Student: Which surface of the target does this nanobody cover?

Tutor: A mostly helical patch and its adjoining loops, on a nucleotide excision repair protein from Pseudomonas otitidis.

Student: Here are the sequences, numbered sequentially rather than by an antibody scheme.

Target: MAPDIPQDEDERWEWVKYQLRTRGHSLAEVARRLGVSSAAVKNAKRQPYPRVERAIAALLELAPAQLWPERRHPTLGTTGPSTASNVRTTVASDEED

Starting nanobody: QVQLQESGGGLVEAGGSLRLSCLGSGLISDLLLVGWFRQAPGKEREFVASISMKRGVTNYADSVKGRFTISRDNAKNTVYLQMSSLKPEDTAVYYCAGTDQLFDEVWGQGTQVTVSS

Tutor: Every structure and binding outcome here is computed, not measured. Each variant is made from, and compared with, the template: the best design so far. Mutations are always in the binder.

Student: Take S50→F and D104→E. In CDR2, S50 grazes target A63 and Q66; in CDR3, D104 forms a salt bridge with target R51. Does predicted binding match, exceed or fall short of the template's?

Tutor: It falls short. F50 packs against target E61, L62, A63 and L76, but the pose shifts, E104 finds no steady partner, and binder E44 loses its bridge to target R72. The lost charge pairs may outweigh the packing.

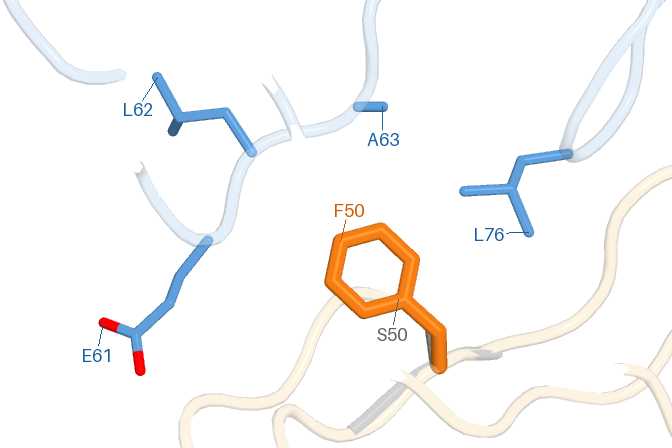
S50→F near target E61, L62, A63 and L76, with the old binder overlaid on the new pose (old side chain gray, new orange, target blue). Only one of the repeated predictions is pictured each time, with dashes for its possible hydrogen bonds; the description keeps to bonds found in a majority of the models.

Student: Would L31→F, L102→N, D104→E and E105→Y make predicted binding worse or better? L31 has no steady contact, L102's backbone hydrogen-bonds to target R51, and D104 and E105 pair with target R51 and R54, respectively.

Tutor: Better, so this becomes the template. E104 takes over the R54 bridge while Y105 packs against that arginine, plausibly a useful division of labor. N102 only brushes target L34, and F31 stays free. No single mutation can take the credit.

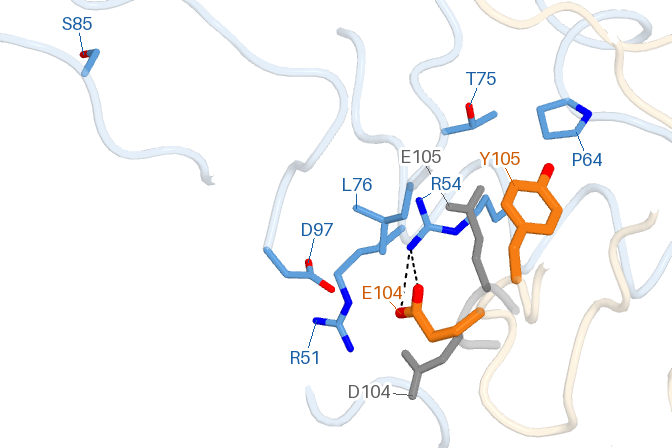
E105→Y and D104→E near target R51 and R54.

Student: Consider L33→M, R55→A, V57→P and F103→V. L33, R55 and V57 touch target E61, R55 through a salt bridge; F103 lies against target R33, A55, A58 and L59. How does the variant compare?

Tutor: It is predicted to bind far worse, with no reliable placement. Losing both the bridge and the large ring could explain that.

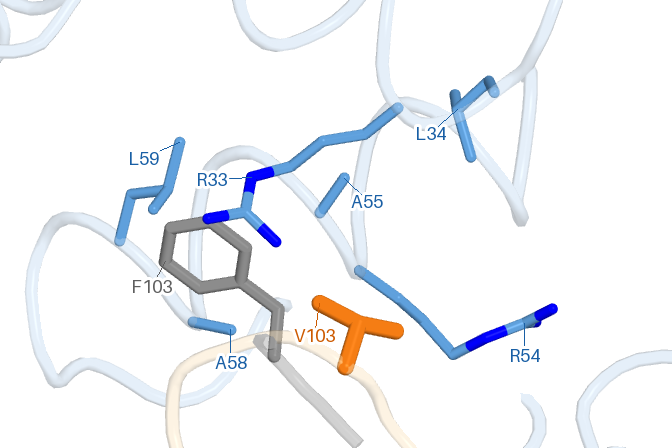
F103→V near target R33, A55, A58 and L59.

Student: What is predicted for L33→I, R55→K, T99→I and Y105→F? L33 and R55 contact target E61, T99 grazes target A58, and Y105 rests on target R54.

Tutor: Decline, and a large one. I33 and F105 keep their partners, K55 loses the salt bridge, and I99 presses on R54. The pose shifts, perhaps because isoleucine crowds that spot.

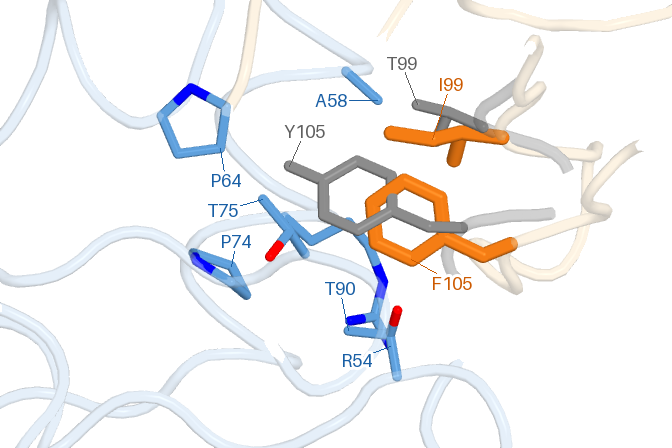
Y105→F and T99→I near target R54 and A58.

Student: CDR2's N59 hydrogen-bonds to the backbone of target E61 and touches target Q66. Does N59→T retain the template's predicted binding?

Tutor: It exceeds it, and is carried forward. T59 gives up that bond but packs against target L62 and Q66. Its compact, branched side chain probably fits better beside the leucine.

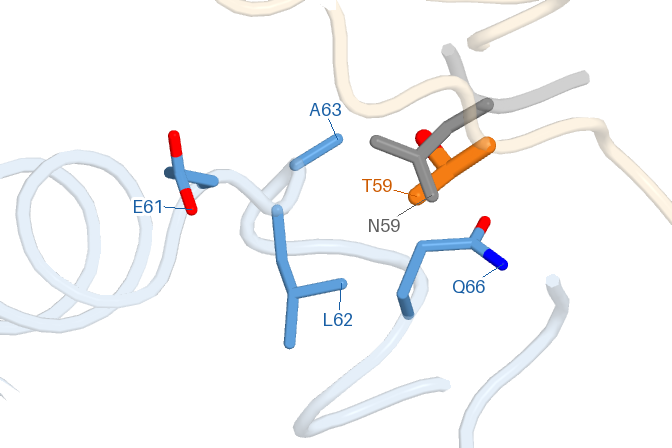
N59→T near target E61, L62 and Q66.

Student: Would E104→F and V106→A help or hurt? E104 bridges to target R54, and V106 skims target T79.

Tutor: Predicted binding is much worse. F104 lies against target R51 and E96, A106 has no steady contact, and the pose moves. A ring presumably cannot replace the charge pairing.

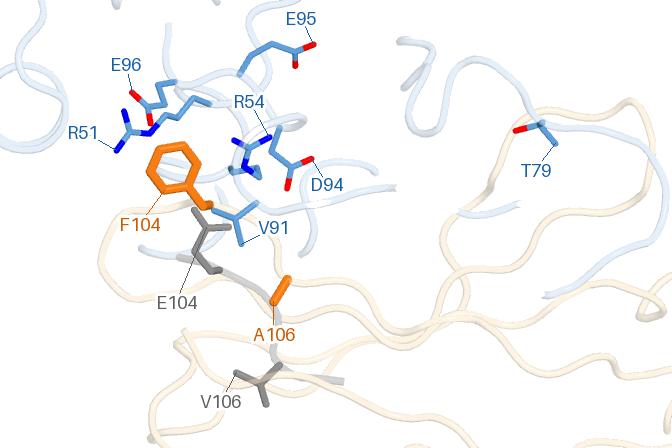
E104→F and V106→A near target R51, R54, T79 and E96.

Student: How about reverting with F31→L, T59→N, E104→D and Y105→E? F31 is free, T59 touches target L62 and Q66, and E104 and Y105 hold target R54.

Tutor: The model has it binding worse than the template. N59 regains its backbone bond and E105 bonds to the backbone of target G77, but neither D104 nor E105 bridges to R54. That loss and the missing threonine likely both matter.

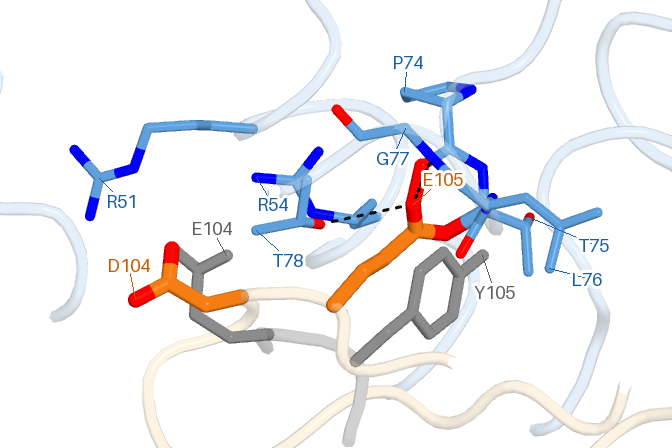
Y105→E and E104→D near target R51, R54 and G77.

Student: A verdict on L33→M with S50→F? CDR1's L33 packs against target A58 and E61, while S50 has no steady partner.

Tutor: Improvement, by prediction, and both join the template. M33 keeps those contacts and F50 covers target A63, perhaps filling space that serine leaves empty. S50→F appeared in a losing variant earlier, so the surrounding residues seem to matter.

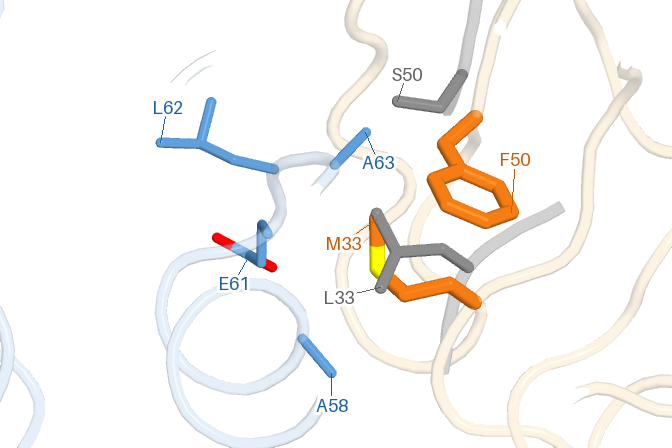
L33→M and S50→F near target A58, E61 and A63.

Student: R55 bridges to target E61 but sits near the target's positive R23. Does R55→K retain, exceed or fall short of the template's predicted binding?

Tutor: It roughly retains it, and the template stays. K55 hardly reaches E61, so the bridge looks dispensable, possibly because the repulsion from R23 eases too.

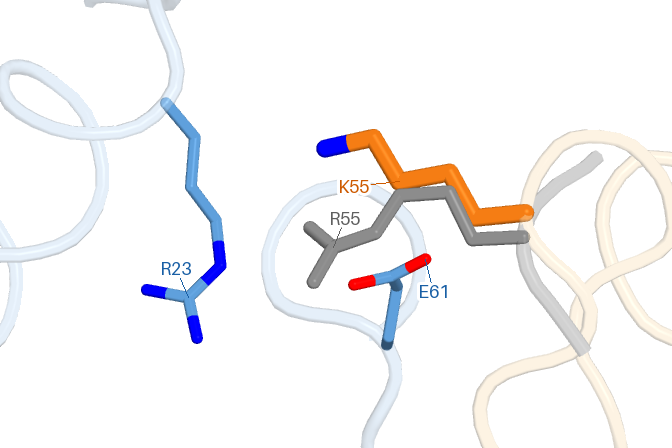
R55→K near target R23 and E61.

Student: Are S52→N and T59→N for better or worse? S52 hydrogen-bonds to target E61; T59 touches target L62 and now also hydrogen-bonds to Q66.

Tutor: Worse, in the prediction. Both asparagines make hydrogen bonds, but binder Y60 loses its backbone bond to Q66, and M33 leaves target A58. The larger side chains may disturb their neighbors.

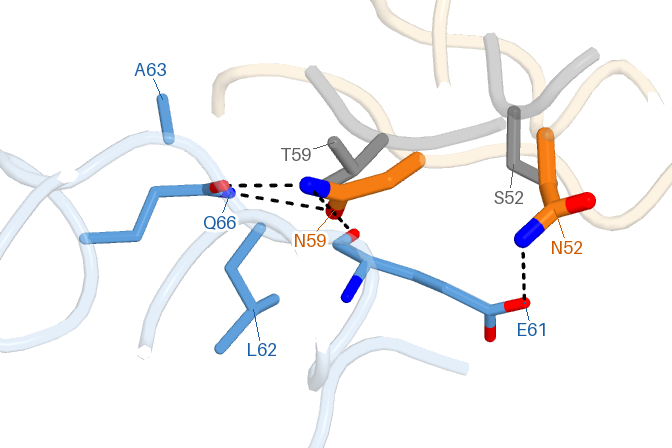
T59→N and S52→N near target E61, L62 and Q66.

Student: Where do S52→G, V57→R, T59→S and Y105→T leave the binder? S52 and V57 meet target E61, T59 meets L62 and Q66, and Y105 meets R54.

Tutor: Far below the template in predicted binding. R57 reaches target P3, E61 and L62 but sits near the like-charged R23. The smaller replacements lose most of their contacts, probably loosening the fit, and the pose shifts.

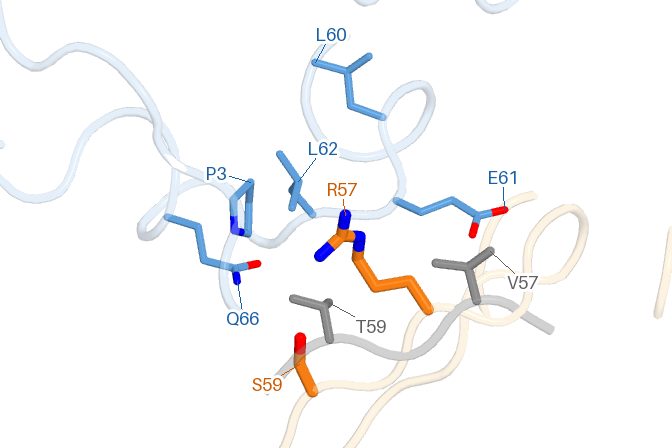
V57→R and T59→S near target P3, E61, L62 and Q66.

Student: Your word for F50→V, R55→H, N102→F and F103→M? F50 covers target A63, R55 pairs with E61, N102 brushes L34, and F103 lies on the helical patch around A58.

Tutor: Decline, steep by prediction, with no trustworthy pose. Losing the rings at 50 and 103 is a plausible cause, though the mutations cannot be separated.

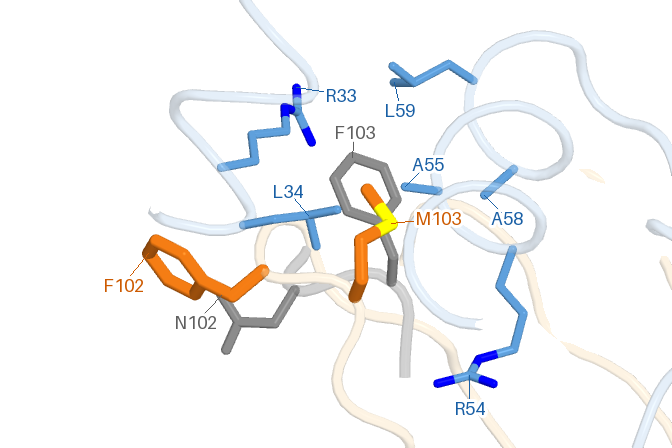
F103→M and N102→F near target R33, L34, A55 and A58.

Student: Do T59→N and T99→D keep the template's predicted binding? T59 engages target L62 and Q66, and T99 grazes A58.

Tutor: They fall far short. N59 bonds to E61 and Q66, D99 only skims R54 and A58, and the pose shifts. Burying an unpaired charge may add to the cost of losing T59.

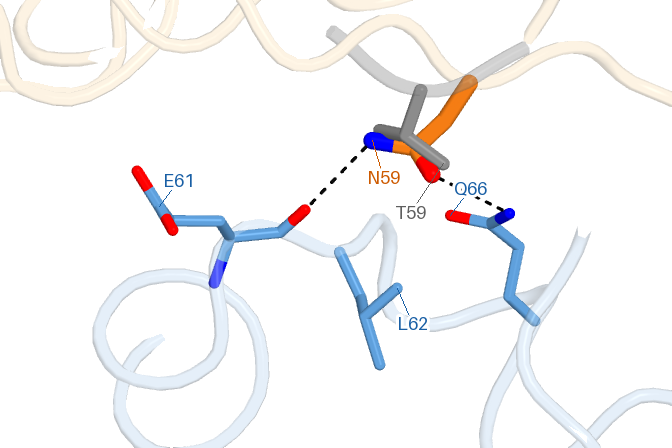
T59→N near target E61, L62 and Q66.

Student: Would F103→N alone be better or worse? F103 packs against target R33, R54, A55, A58 and L59, and its backbone bonds to R54.

Tutor: Far worse, as modelled, with no dependable pose. This isolates the position: a small polar amide presumably cannot cover the nonpolar surface that the ring does.

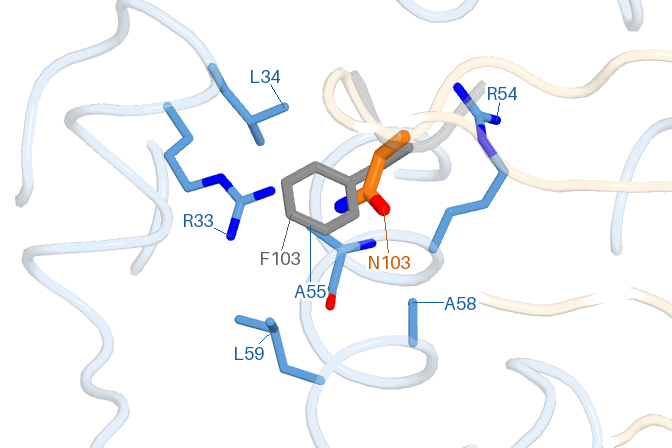
F103→N, overlaid on the template's pose, near target R33, A55, A58 and L59.

Student: How does a variant with L32→F, S52→Q, R55→E and Y105→H compare? L32 brushes target R33 and A58, S52 and R55 engage E61, and Y105 rests on R54.

Tutor: Its expected binding is much poorer, and its placement is uncertain. E55 could repel E61, and glutamine may be too long for position 52.

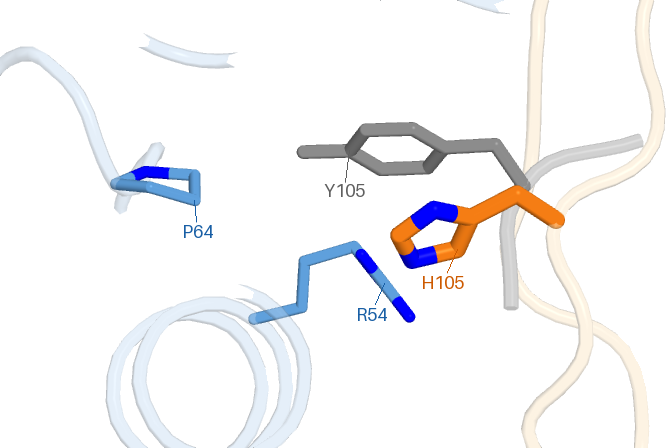
Y105→H, overlaid on the template's pose, near target R54 and P64.

Student: Sum up F50→L with T59→H. F50 touches target A63, and T59 touches L62 and Q66.

Tutor: A large predicted decline. Both replacements keep those partners, and H59 adds a bond to E61's backbone. However, binder F47 and Y60 lose Q66, and V57 loses E61, so histidine's bulk may displace its neighbors.

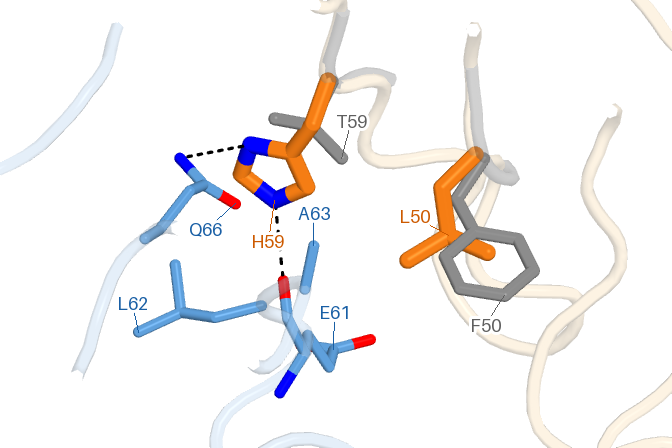
T59→H and F50→L, with the old binder overlaid on the new pose, near target E61, L62, A63 and Q66.

Student: S52 hydrogen-bonds to target E61. Does S52→M match, beat or trail the template?

Tutor: It trails far behind in predicted binding. M52 touches E61 without the hydrogen bond, and binder M33 and T59 lose contacts. The site seems to need both polarity and small size, since the variant with asparagine kept the bond yet also lost ground.

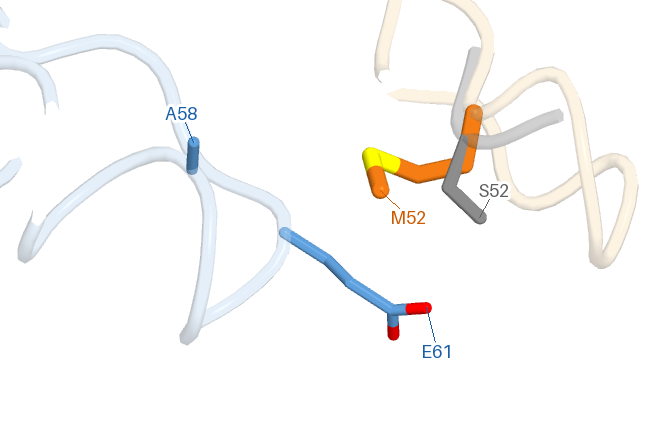
S52→M near target A58 and E61.

Student: Would L32→Y and F103→E improve or worsen things? L32 grazes target R33 and A58, and F103 covers A55, A58 and L59.

Tutor: Predicted binding is far worse, and no convincing pose emerges. Despite the arginines nearby, glutamate probably suits this nonpolar spot poorly. Y32's share is unknown.

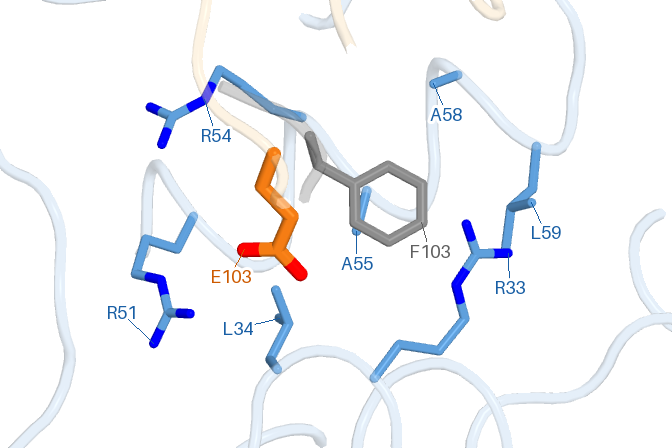
F103→E, overlaid on the template's pose, near target R33, R54, A58 and L59.

Student: How do F50→S, V57→I, T59→N and N102→G fare together? The old residues touch target A63, E61, Q66 and L34, respectively.

Tutor: The variant is predicted to bind worse. I57 keeps E61 and G102 makes only light contact. S50 scarcely reaches A63, and although N59 is well connected, binder F47 and Y60 lose Q66. Those losses may explain the drop.

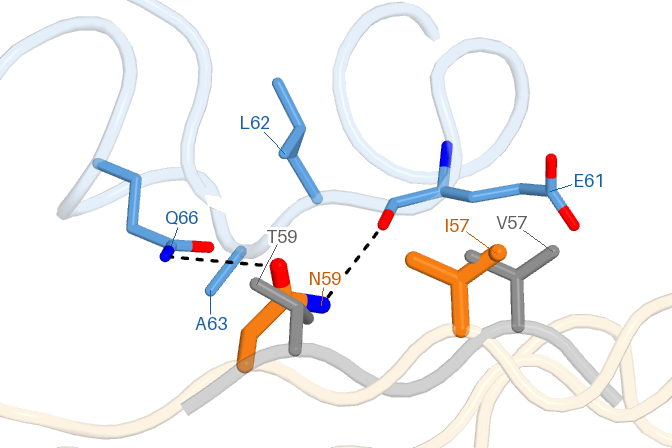
T59→N and V57→I near target E61, L62, A63 and Q66.

Student: Which design comes out best?

Tutor: The template carrying L31→F, L33→M, S50→F, N59→T, L102→N, D104→E and E105→Y. It is predicted to bind far better than the start, with a confidently modelled interface.

Final nanobody: QVQLQESGGGLVEAGGSLRLSCLGSGLISDFLMVGWFRQAPGKEREFVAFISMKRGVTTYADSVKGRFTISRDNAKNTVYLQMSSLKPEDTAVYYCAGTDQNFEYVWGQGTQVTVSS

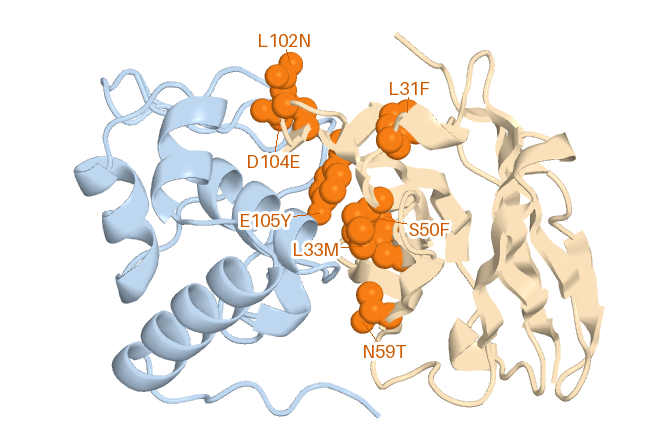
The final complex, target pale blue and binder pale orange, with side chains that differ from the start as orange spheres.

Student: What does this target want from a binder?

Tutor: The predictions favor an aromatic ring at binder 103, over target A55, A58 and L59; a small hydrogen-bonding serine at 52, facing target E61; and a compact threonine at 59, beside target L62 and Q66. Single mutations support each of these.

Evidence from combined mutations favors E104 and Y105 around target R54, and M33 with F50 over target A58, E61 and A63. The binder's framework adds a bridge from E44 to target R72, and contacts from F47 and Y60 to target Q66. Position 55 accepts arginine or lysine.

The predictions argue against small or polar residues at 103, bulk at 52 or 59 and, less certainly, replacing T99 or removing the charge at 104. They favor side chains that fit without costing their neighbors contacts, even over ones that add a hydrogen bond.